The target was the flagellar assembly protein FliW, from Micrococcales.

Target sequence: MTAITFVTPPPGLDARRFELLAEDDDGVYTLAALDAPGVEMLVLTPTRWVPDYAPAIPAADLDRIGAGDEEPVLLVVANARHGAVSVNLVAPVLVHPDTGAAVQAILEGQGHELRRELAPA

Starting minibinder: QLLFDLDIDEIDLDEVREKGKEKGIDIIFFFRSIRDKKGIVIKVVLYYKGKTKVFSSSEEFLNFLEKLLNQ

Computed backbone of the complex, before any changes:
């Protein structure tokens, strides 16, 4: 169970304090707002679910979470609809591994998919 | 119960984004699961030119996209 604090609310949300709650499936989590009941996002670890995902993380976003030279933990926001799961690869969540400081980066101009459907299990 | 369902699956988001790029706009979409008094709703967040707009209705979202891409 990990507390995550966004330095700036994710786009379209007013919440900054979240809890990362493990789901039954490996590498699947719910990111649930602590100060806005009912606000939550389904997120996946890209190393488990999108192993070819290799985004270029802007230094400005790393600076915002205080990461410096450290590699951030990446999470991608997922949607489960009609028995299928897709992920947004344009806007990963970056989490500082030690402090839990986070930002949702927006990777304009890198050619990433807005809706990447995951292969059926 | 989902409020914003059918229209997301029928929209070619890659095509919308490509049309935006032809106009110099990179349109980025987020889908948010938000709980309210009726249960869990999915909202669409549209990000472009550093601005955000949130939609809870497929009709409002499609109308906005049409206006944005026809400017």
């Amino acid at each position: 169970m990990t507390a995550i604090t966004f330095v700036t609310p994710p786009p379209g949300l007013d919440a900054r304090r979240f809890e990362l709650l493990a789901e039954d499936d490996d590498g699947v989590y719910t990111l649930a707002a602590l100060d806005a009941p009912g606000v939550e996002m389904l997120v996946l670890t890209p190393t488990r679910w999108v192993p070819d995902y290799a985004p270029a993380i802007p230094a400005a976003d790393l600076d915002r979470i205080g990461a410096g030279d450290e590699e951030p933990v990446l999470l991608v926001v997922a949607n489960a609809r009609h028995g299928a799961v897709s992920v947004n690869l344009v806007a990963p969540v970056l989490v500082h591994p030690d402090t839990g400081a986070a930002v949702q980066a927006i990777l304009e101009g890198q050619g990433h998919e807005l809706r990447r459907e995951l292969a059926p299990a | 119960q989902l409020l914003f369902d059918l229209d997301i699956d029928e929209i070619d988001l890659d095509e919308v984004r490509e049309k935006g790029k032809e106009k110099g706009i990179d349109i980025i979409f987020f889908f948010r699961s938000i709980r309210d008094k009726k249960g869990i709703v999915i909202k669409v967040v549209l990000y472009y030119k550093g601005k955000t707009k949130v939609f809870s209705s497929s009709e409002e979202f499609l109308n906005f996209l049409e206006k944005l891409l026809n400017q």

All structures and binding effects described here were predicted by computation, and none was measured in a lab.

The first mutant, R17S/F29N/V45L, was a predicted regression from the starting binder, which remained the parent (the best design so far). In the parent, binder R17 hydrogen-bonded to the backbone of target H112 and joined binder F29 against target L114, while binder V45 rested on target P11 and G12. The mutant could not be placed reliably on the target, so its contacts were unknown and no single mutation could be blamed.

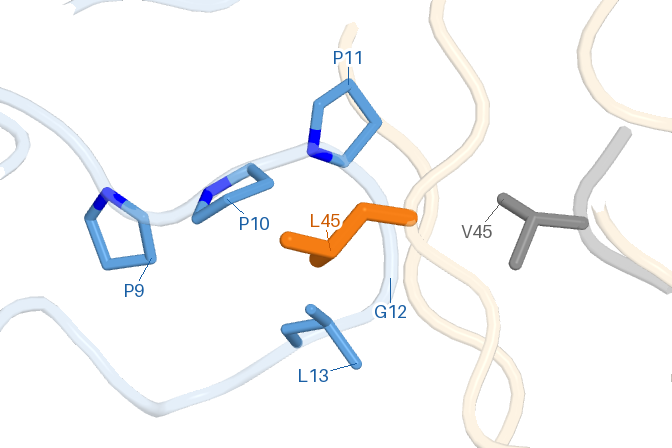
V45L near target P11 and G12, with the mutant laid onto the parent's pose; in the close-ups, old side chains are gray, new ones orange and target residues blue. Only one of the repeated predictions is pictured each time, with dashes for its possible hydrogen bonds; the text goes by what most predictions agree on, which may be fewer bonds.

With R32Q/I34F, the binder's predicted hold on the target tightened, and this mutant became the parent. Both positions lay on the binder's first strand. Q32 kept the arginine's hydrogen bonds to target Q104 and the P11 backbone, but gave up its contact with M41. I34 had only grazed target G38 and V39, whereas F34 settled against the target's L13 and M41. A plausible reading was that glutamine sufficed for the polar job while the aromatic ring covered a greasy patch, though the mutations were not tested separately.

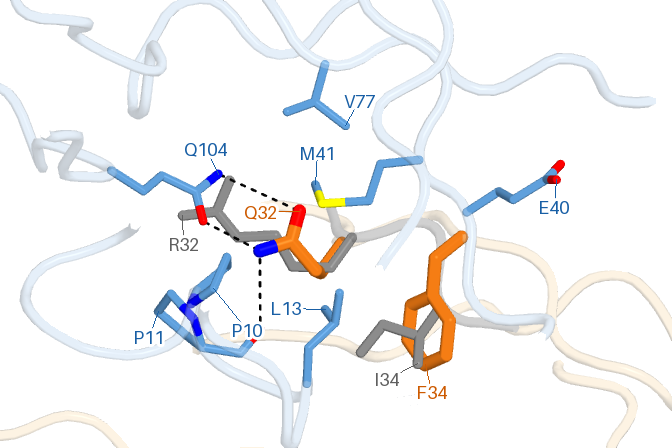
R32Q/I34F near target P11, L13, M41 and Q104, with the old binder laid onto the new pose.

Following I28T, the target was predicted to be bound better than by the parent, and the mutation was kept. On the first strand, isoleucine had touched target V90, I106 and E108, while threonine touched only I106. Binder Y47 also lost a hydrogen bond to target E108. The gain belonged to this mutation alone, yet the thinner contacts did not explain it. Perhaps a smaller, partly polar side chain sat more comfortably where a hydrophobic patch met an acidic loop.

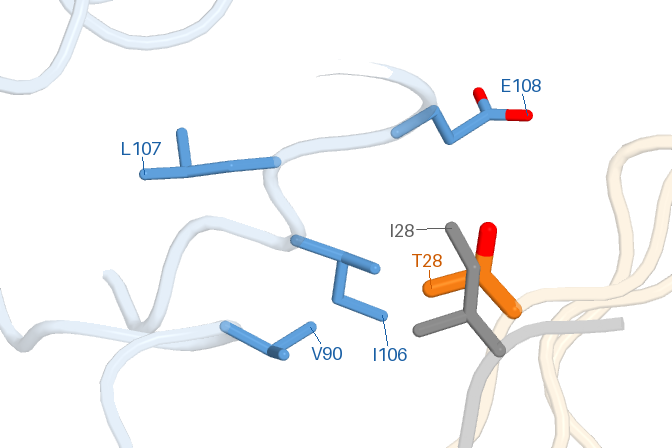
I28T beside target V90, I106 and E108.

After D9E/F29L/F31Q, the predicted affinity was higher, and all three mutations were carried forward. In the binder's first helix, D9 had by now been only brushing target R115, but E9 lay against target R81 and formed a salt bridge with it. Glutamate's extra methylene may have supplied the reach. On the first strand, L29 made weaker contact with target L114 than the phenylalanine had, and Q31, like F31, was marginal. The salt bridge was the likeliest contributor, although it was not isolated.

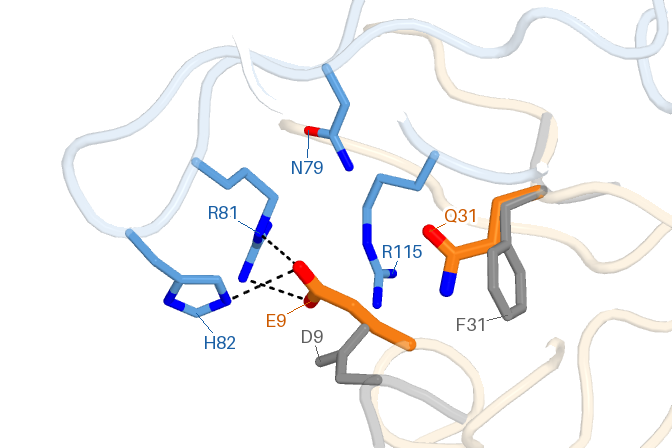
D9E and F31Q with target N79, R81 and R115.

R17L/F30M/K37Q was a computed step back from the parent and was dropped. In the binder's second helix, L17 still touched target L114, but its side chain could not donate the hydrogen bond to the H112 backbone. Binder F30 had spread across target N88, V90, A91, Q104 and I106; methionine kept V90 and A91 and picked up P11, but let go of the rest. In the binder's loop, Q37 gained a hydrogen bond to the backbone of target P37, which may have been too little compensation for losing a broad, flat ring.

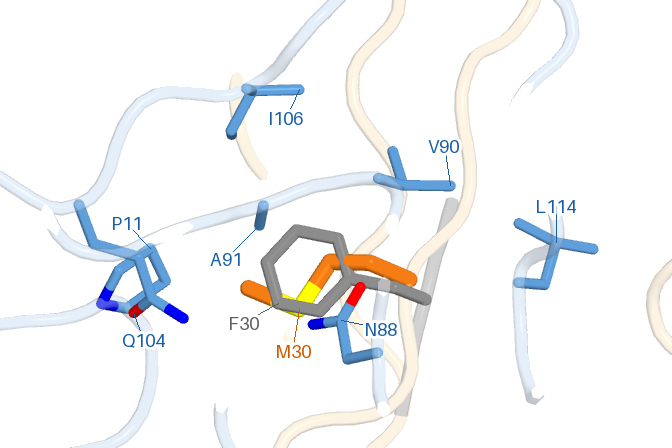
F30M among target P11, N88, V90, A91, Q104 and I106.

With R17D/T28S/I40F, the modelled hold was about unchanged, so the parent stayed. Binder D17 lost the arginine's contacts with target H112 and L114, and S28 only skimmed target I106 and E108, where threonine had made firm contact. On the second strand, F40 kept the isoleucine's contact with target R81 and added N79. Either that larger surface offset the losses, or R17 mattered less than its contacts suggested.

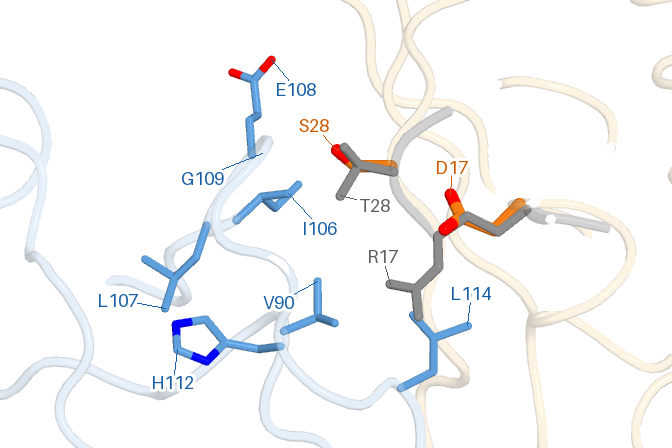
T28S and R17D with target I106, E108, H112 and L114.

Following L6E/D36T, the binder was expected to bind better than the parent, which it replaced. Position 6, in the first helix, had no lasting target contact as either residue, and loop position 36 remained at the fringe of target G38 and V39. Elsewhere, binder F4, L13 and T28 gained contacts with target R81, L114 and V90, respectively, while some other contacts faded. The mutated side chains offered no direct explanation, so the binder may simply have seated itself a little differently.

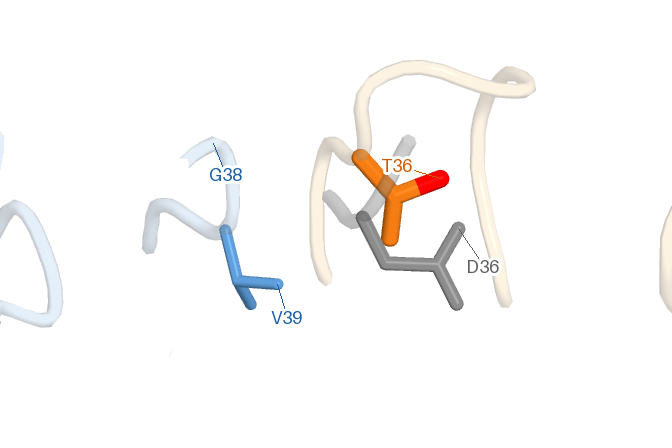
D36T next to target G38 and V39.

After L3R/F4D/Y47A, the computed affinity rose, making this mutant the parent. Near the binder's N-terminus, position 3 stayed off the target and D4 gave up the phenylalanine's contact with target R81. On the second strand, A47 still touched target I106 and E108 despite its small size. Binder K49 and G50 gained backbone hydrogen bonds to target E108, and binder D26 no longer sat close to that like charge. Removing the bulky tyrosine may have let the neighbouring turn approach E108, though the other mutations could have contributed.

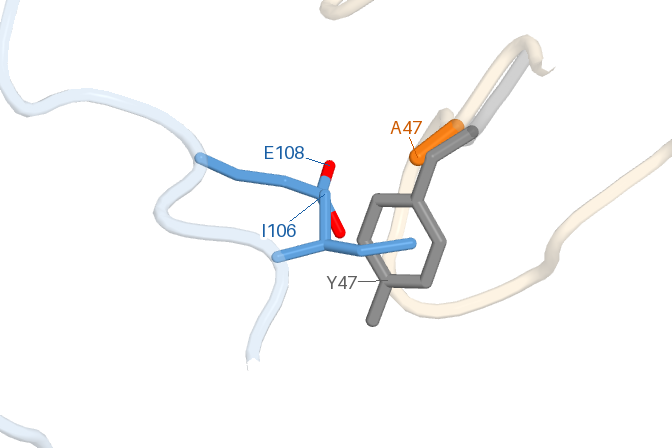
Y47A against target I106 and E108.

L13Q/R35I was a large predicted regression and was discarded. On the first strand, I35 kept the backbone pairing with target E40 but lost the arginine's salt bridge to it. In the second helix, Q13 still touched target L114, yet binder R17 came away from target H112 and L114, and binder E9 lost its bridge to target R81. Those wider losses suggested that a polar residue at 13 had unsettled the helices, but the two mutations could not be separated.

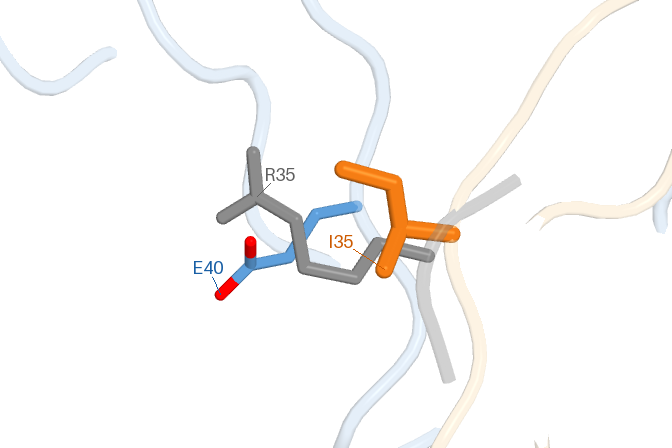
R35I beside target E40.

With L13Q/K43E, the predicted hold loosened sharply, and the parent was retained. On the second strand, binder K43 had lain against target G12 and hydrogen-bonded to its backbone, whereas E43 hardly reached that loop. A carboxylate cannot replace lysine as a donor. Binder Q13 still met target L114, but R17 again lost its contacts, and E9 switched from target R81 to R115. Seeing similar disruption in both L13Q mutants strengthened the suspicion that the leucine helped position the helices.

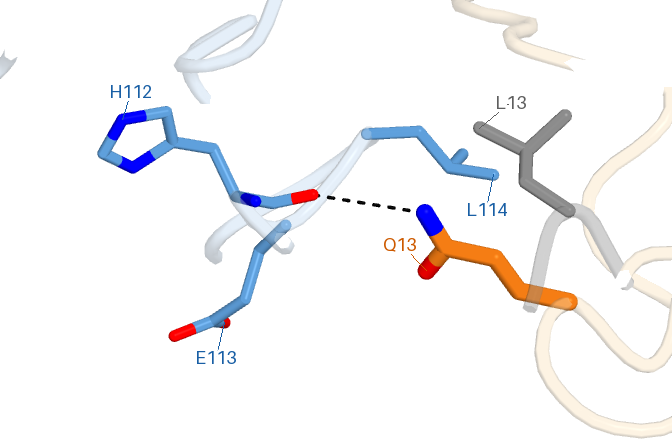
L13Q near target H112, E113 and L114, with the old binder laid onto the new pose.

Following F30W/R35F, the target was predicted to be bound about as well as by the parent, and neither mutation was adopted. Binder W30 covered the same target residues as phenylalanine: N88, V90, A91 and I106. Binder F35 lost the salt bridge to target E40 but kept the backbone pairing, and laid its ring against E40, L42 and A80. The site at 30 seemed to accept a larger aromatic, and at 35 packing may have stood in for charge.

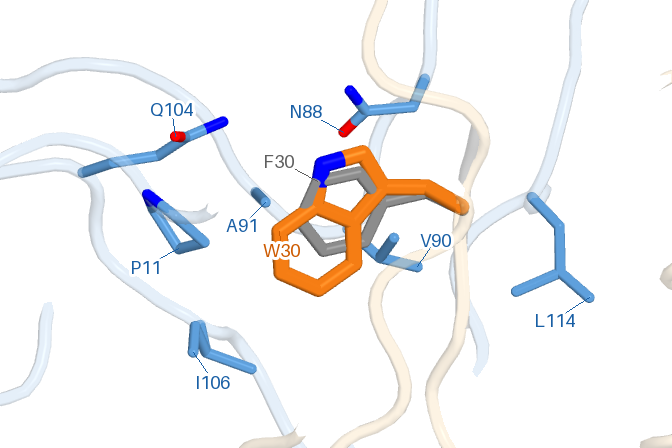
F30W over target N88, V90, A91 and I106.

After S33K/I40V/K43R, the predicted affinity was lower, so the parent stood. On the first strand, binder S33 had made backbone and side-chain hydrogen bonds with target N79, while lysine merely leaned on it. The shorter V40 no longer reached target R81, and R43 stayed against target G12 without the hydrogen bond. Binder Q31 also lost its backbone bond to target N79. Each mutation removed an interaction, and new ones elsewhere, including a salt bridge from binder E10 to target R81, apparently did not make up the difference.

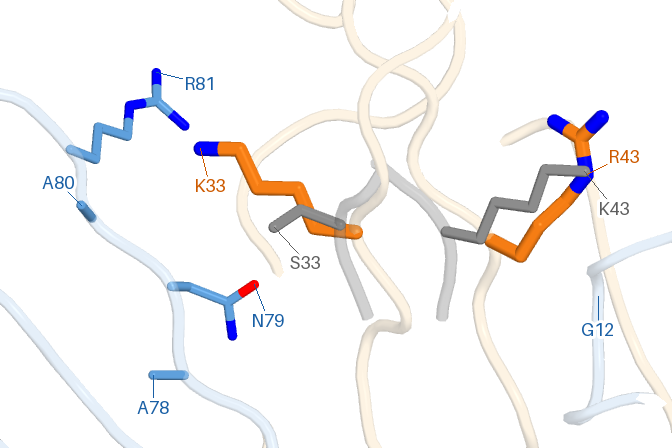
S33K and K43R with target G12, N79 and R81.

L13I/Q32H/K49M fell far behind the parent in the prediction and was rejected. Binder I13 still touched target L114. H32 kept the bond to the target's P11 backbone and contacted P10, P11, L13 and M41, but lost the hydrogen bond to Q104. M49 lost the backbone bond to target E108, and binder Q31 and S33 lost theirs to target N79. The rigid imidazole may have pushed the strand out of place, although a β-branched residue in the helix at 13 was another suspect.

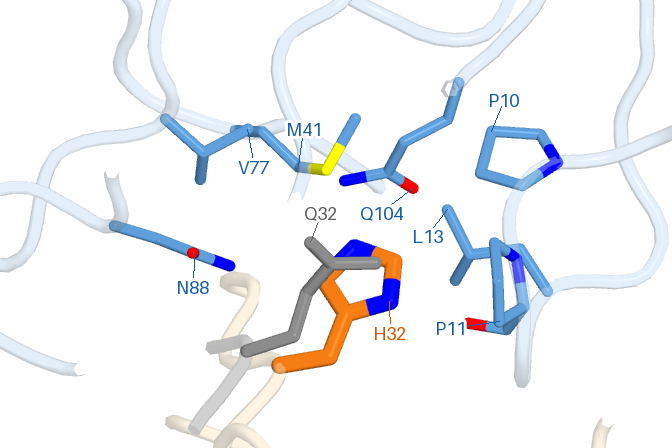
Q32H among target P10, P11, L13, M41 and Q104.

With T36L/K37H/Y48K, the computed hold weakened greatly, and the parent was kept. Binder L36 and K48 were as peripheral as the residues they replaced, and H37 even added a backbone hydrogen bond to target G38. Farther away, binder T28 slid from target V90 and I106 toward E108, and Q31 lost its backbone bond to target N79. The local contacts did not account for so large a drop; a change in how the first strand sat was one possibility.

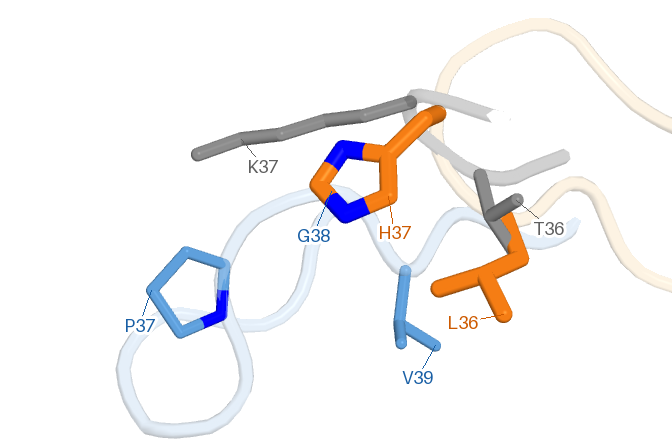
K37H and T36L by target P37, G38 and V39.

Following R35E, the target was expected to be bound worse than by the parent, and the mutation was dropped. The backbone pairing with target E40 survived, but the salt bridge did not. Since this mutation stood alone, the cost could be assigned to position 35, and the simplest inference was repulsion between neighbouring glutamates.

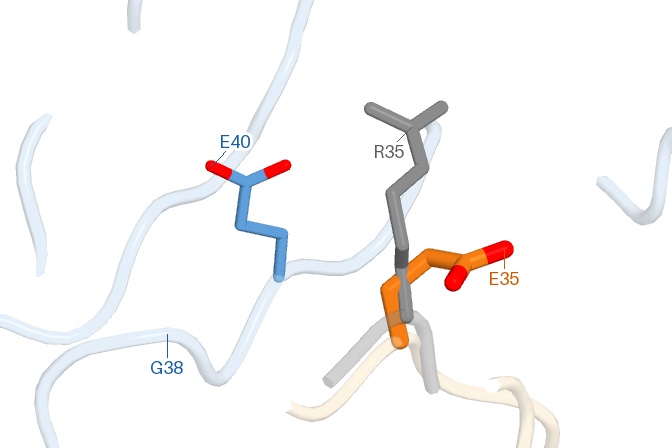
R35E with target G38 and E40.

After R35K, the predicted affinity was about the same, leaving the parent in place. Lysine kept the backbone pairing with target E40 and the positive charge, but formed no salt bridge. The bridge itself therefore looked dispensable, in line with the F35 mutant, and the trouble with E35 more probably came from adding negative charge.

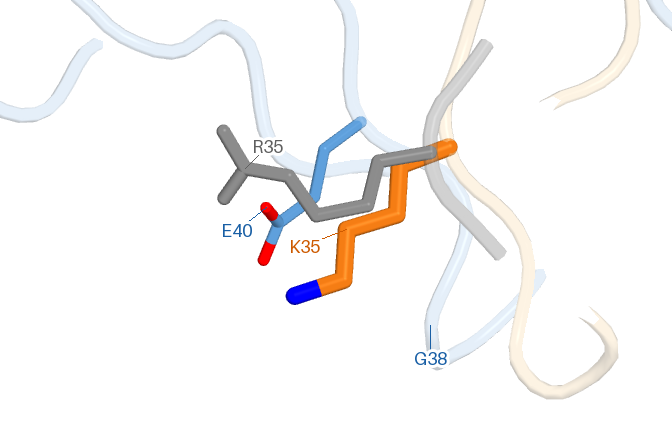
R35K with target G38 and E40.

The best design overall came from the L3R/F4D/Y47A step and also carried R32Q/I34F, I28T, D9E/F29L/F31Q and L6E/D36T. It was predicted to bind far better than the starting binder, with a confidently modelled interface.

Final sequence: QLRDDEDIEEIDLDEVREKGKEKGIDITLFQQSFRTKKGIVIKVVLAYKGKTKVFSSSEEFLNFLEKLLNQ

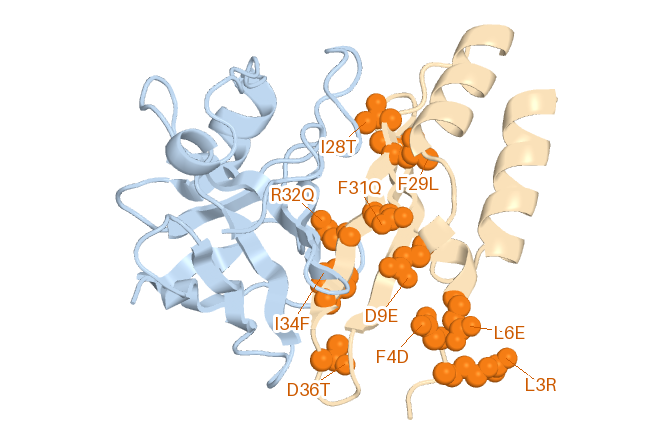
The final complex, with the target pale blue, the binder pale orange and side chains that differ from the start shown as orange spheres.

For this target, the predictions favored a binder whose first strand carried the interface, with backbone hydrogen bonds from positions 31 and 33 to target N79 and from 35 to target E40. Along that strand they favored threonine at 28, an aromatic at 30 over target V90, A91 and I106, glutamine at 32 to bond with target P11 and Q104, serine at 33, and phenylalanine at 34 against the target's L13 and M41. Position 35 accepted arginine, lysine or, alongside W30, phenylalanine.

Around this core, the predictions favored binder E9 facing target R81, leucine at 13 against target L114, a hydrophobe at least as large as isoleucine at 40, lysine at 43 for the target's G12 backbone, and a small residue at 47 with the following turn bonded to target E108. The clearest thing to avoid was an acid at 35. Replacing binder L13, Q32, S33 or K43 also accompanied predicted losses, though only in combinations, so those preferences were less certain.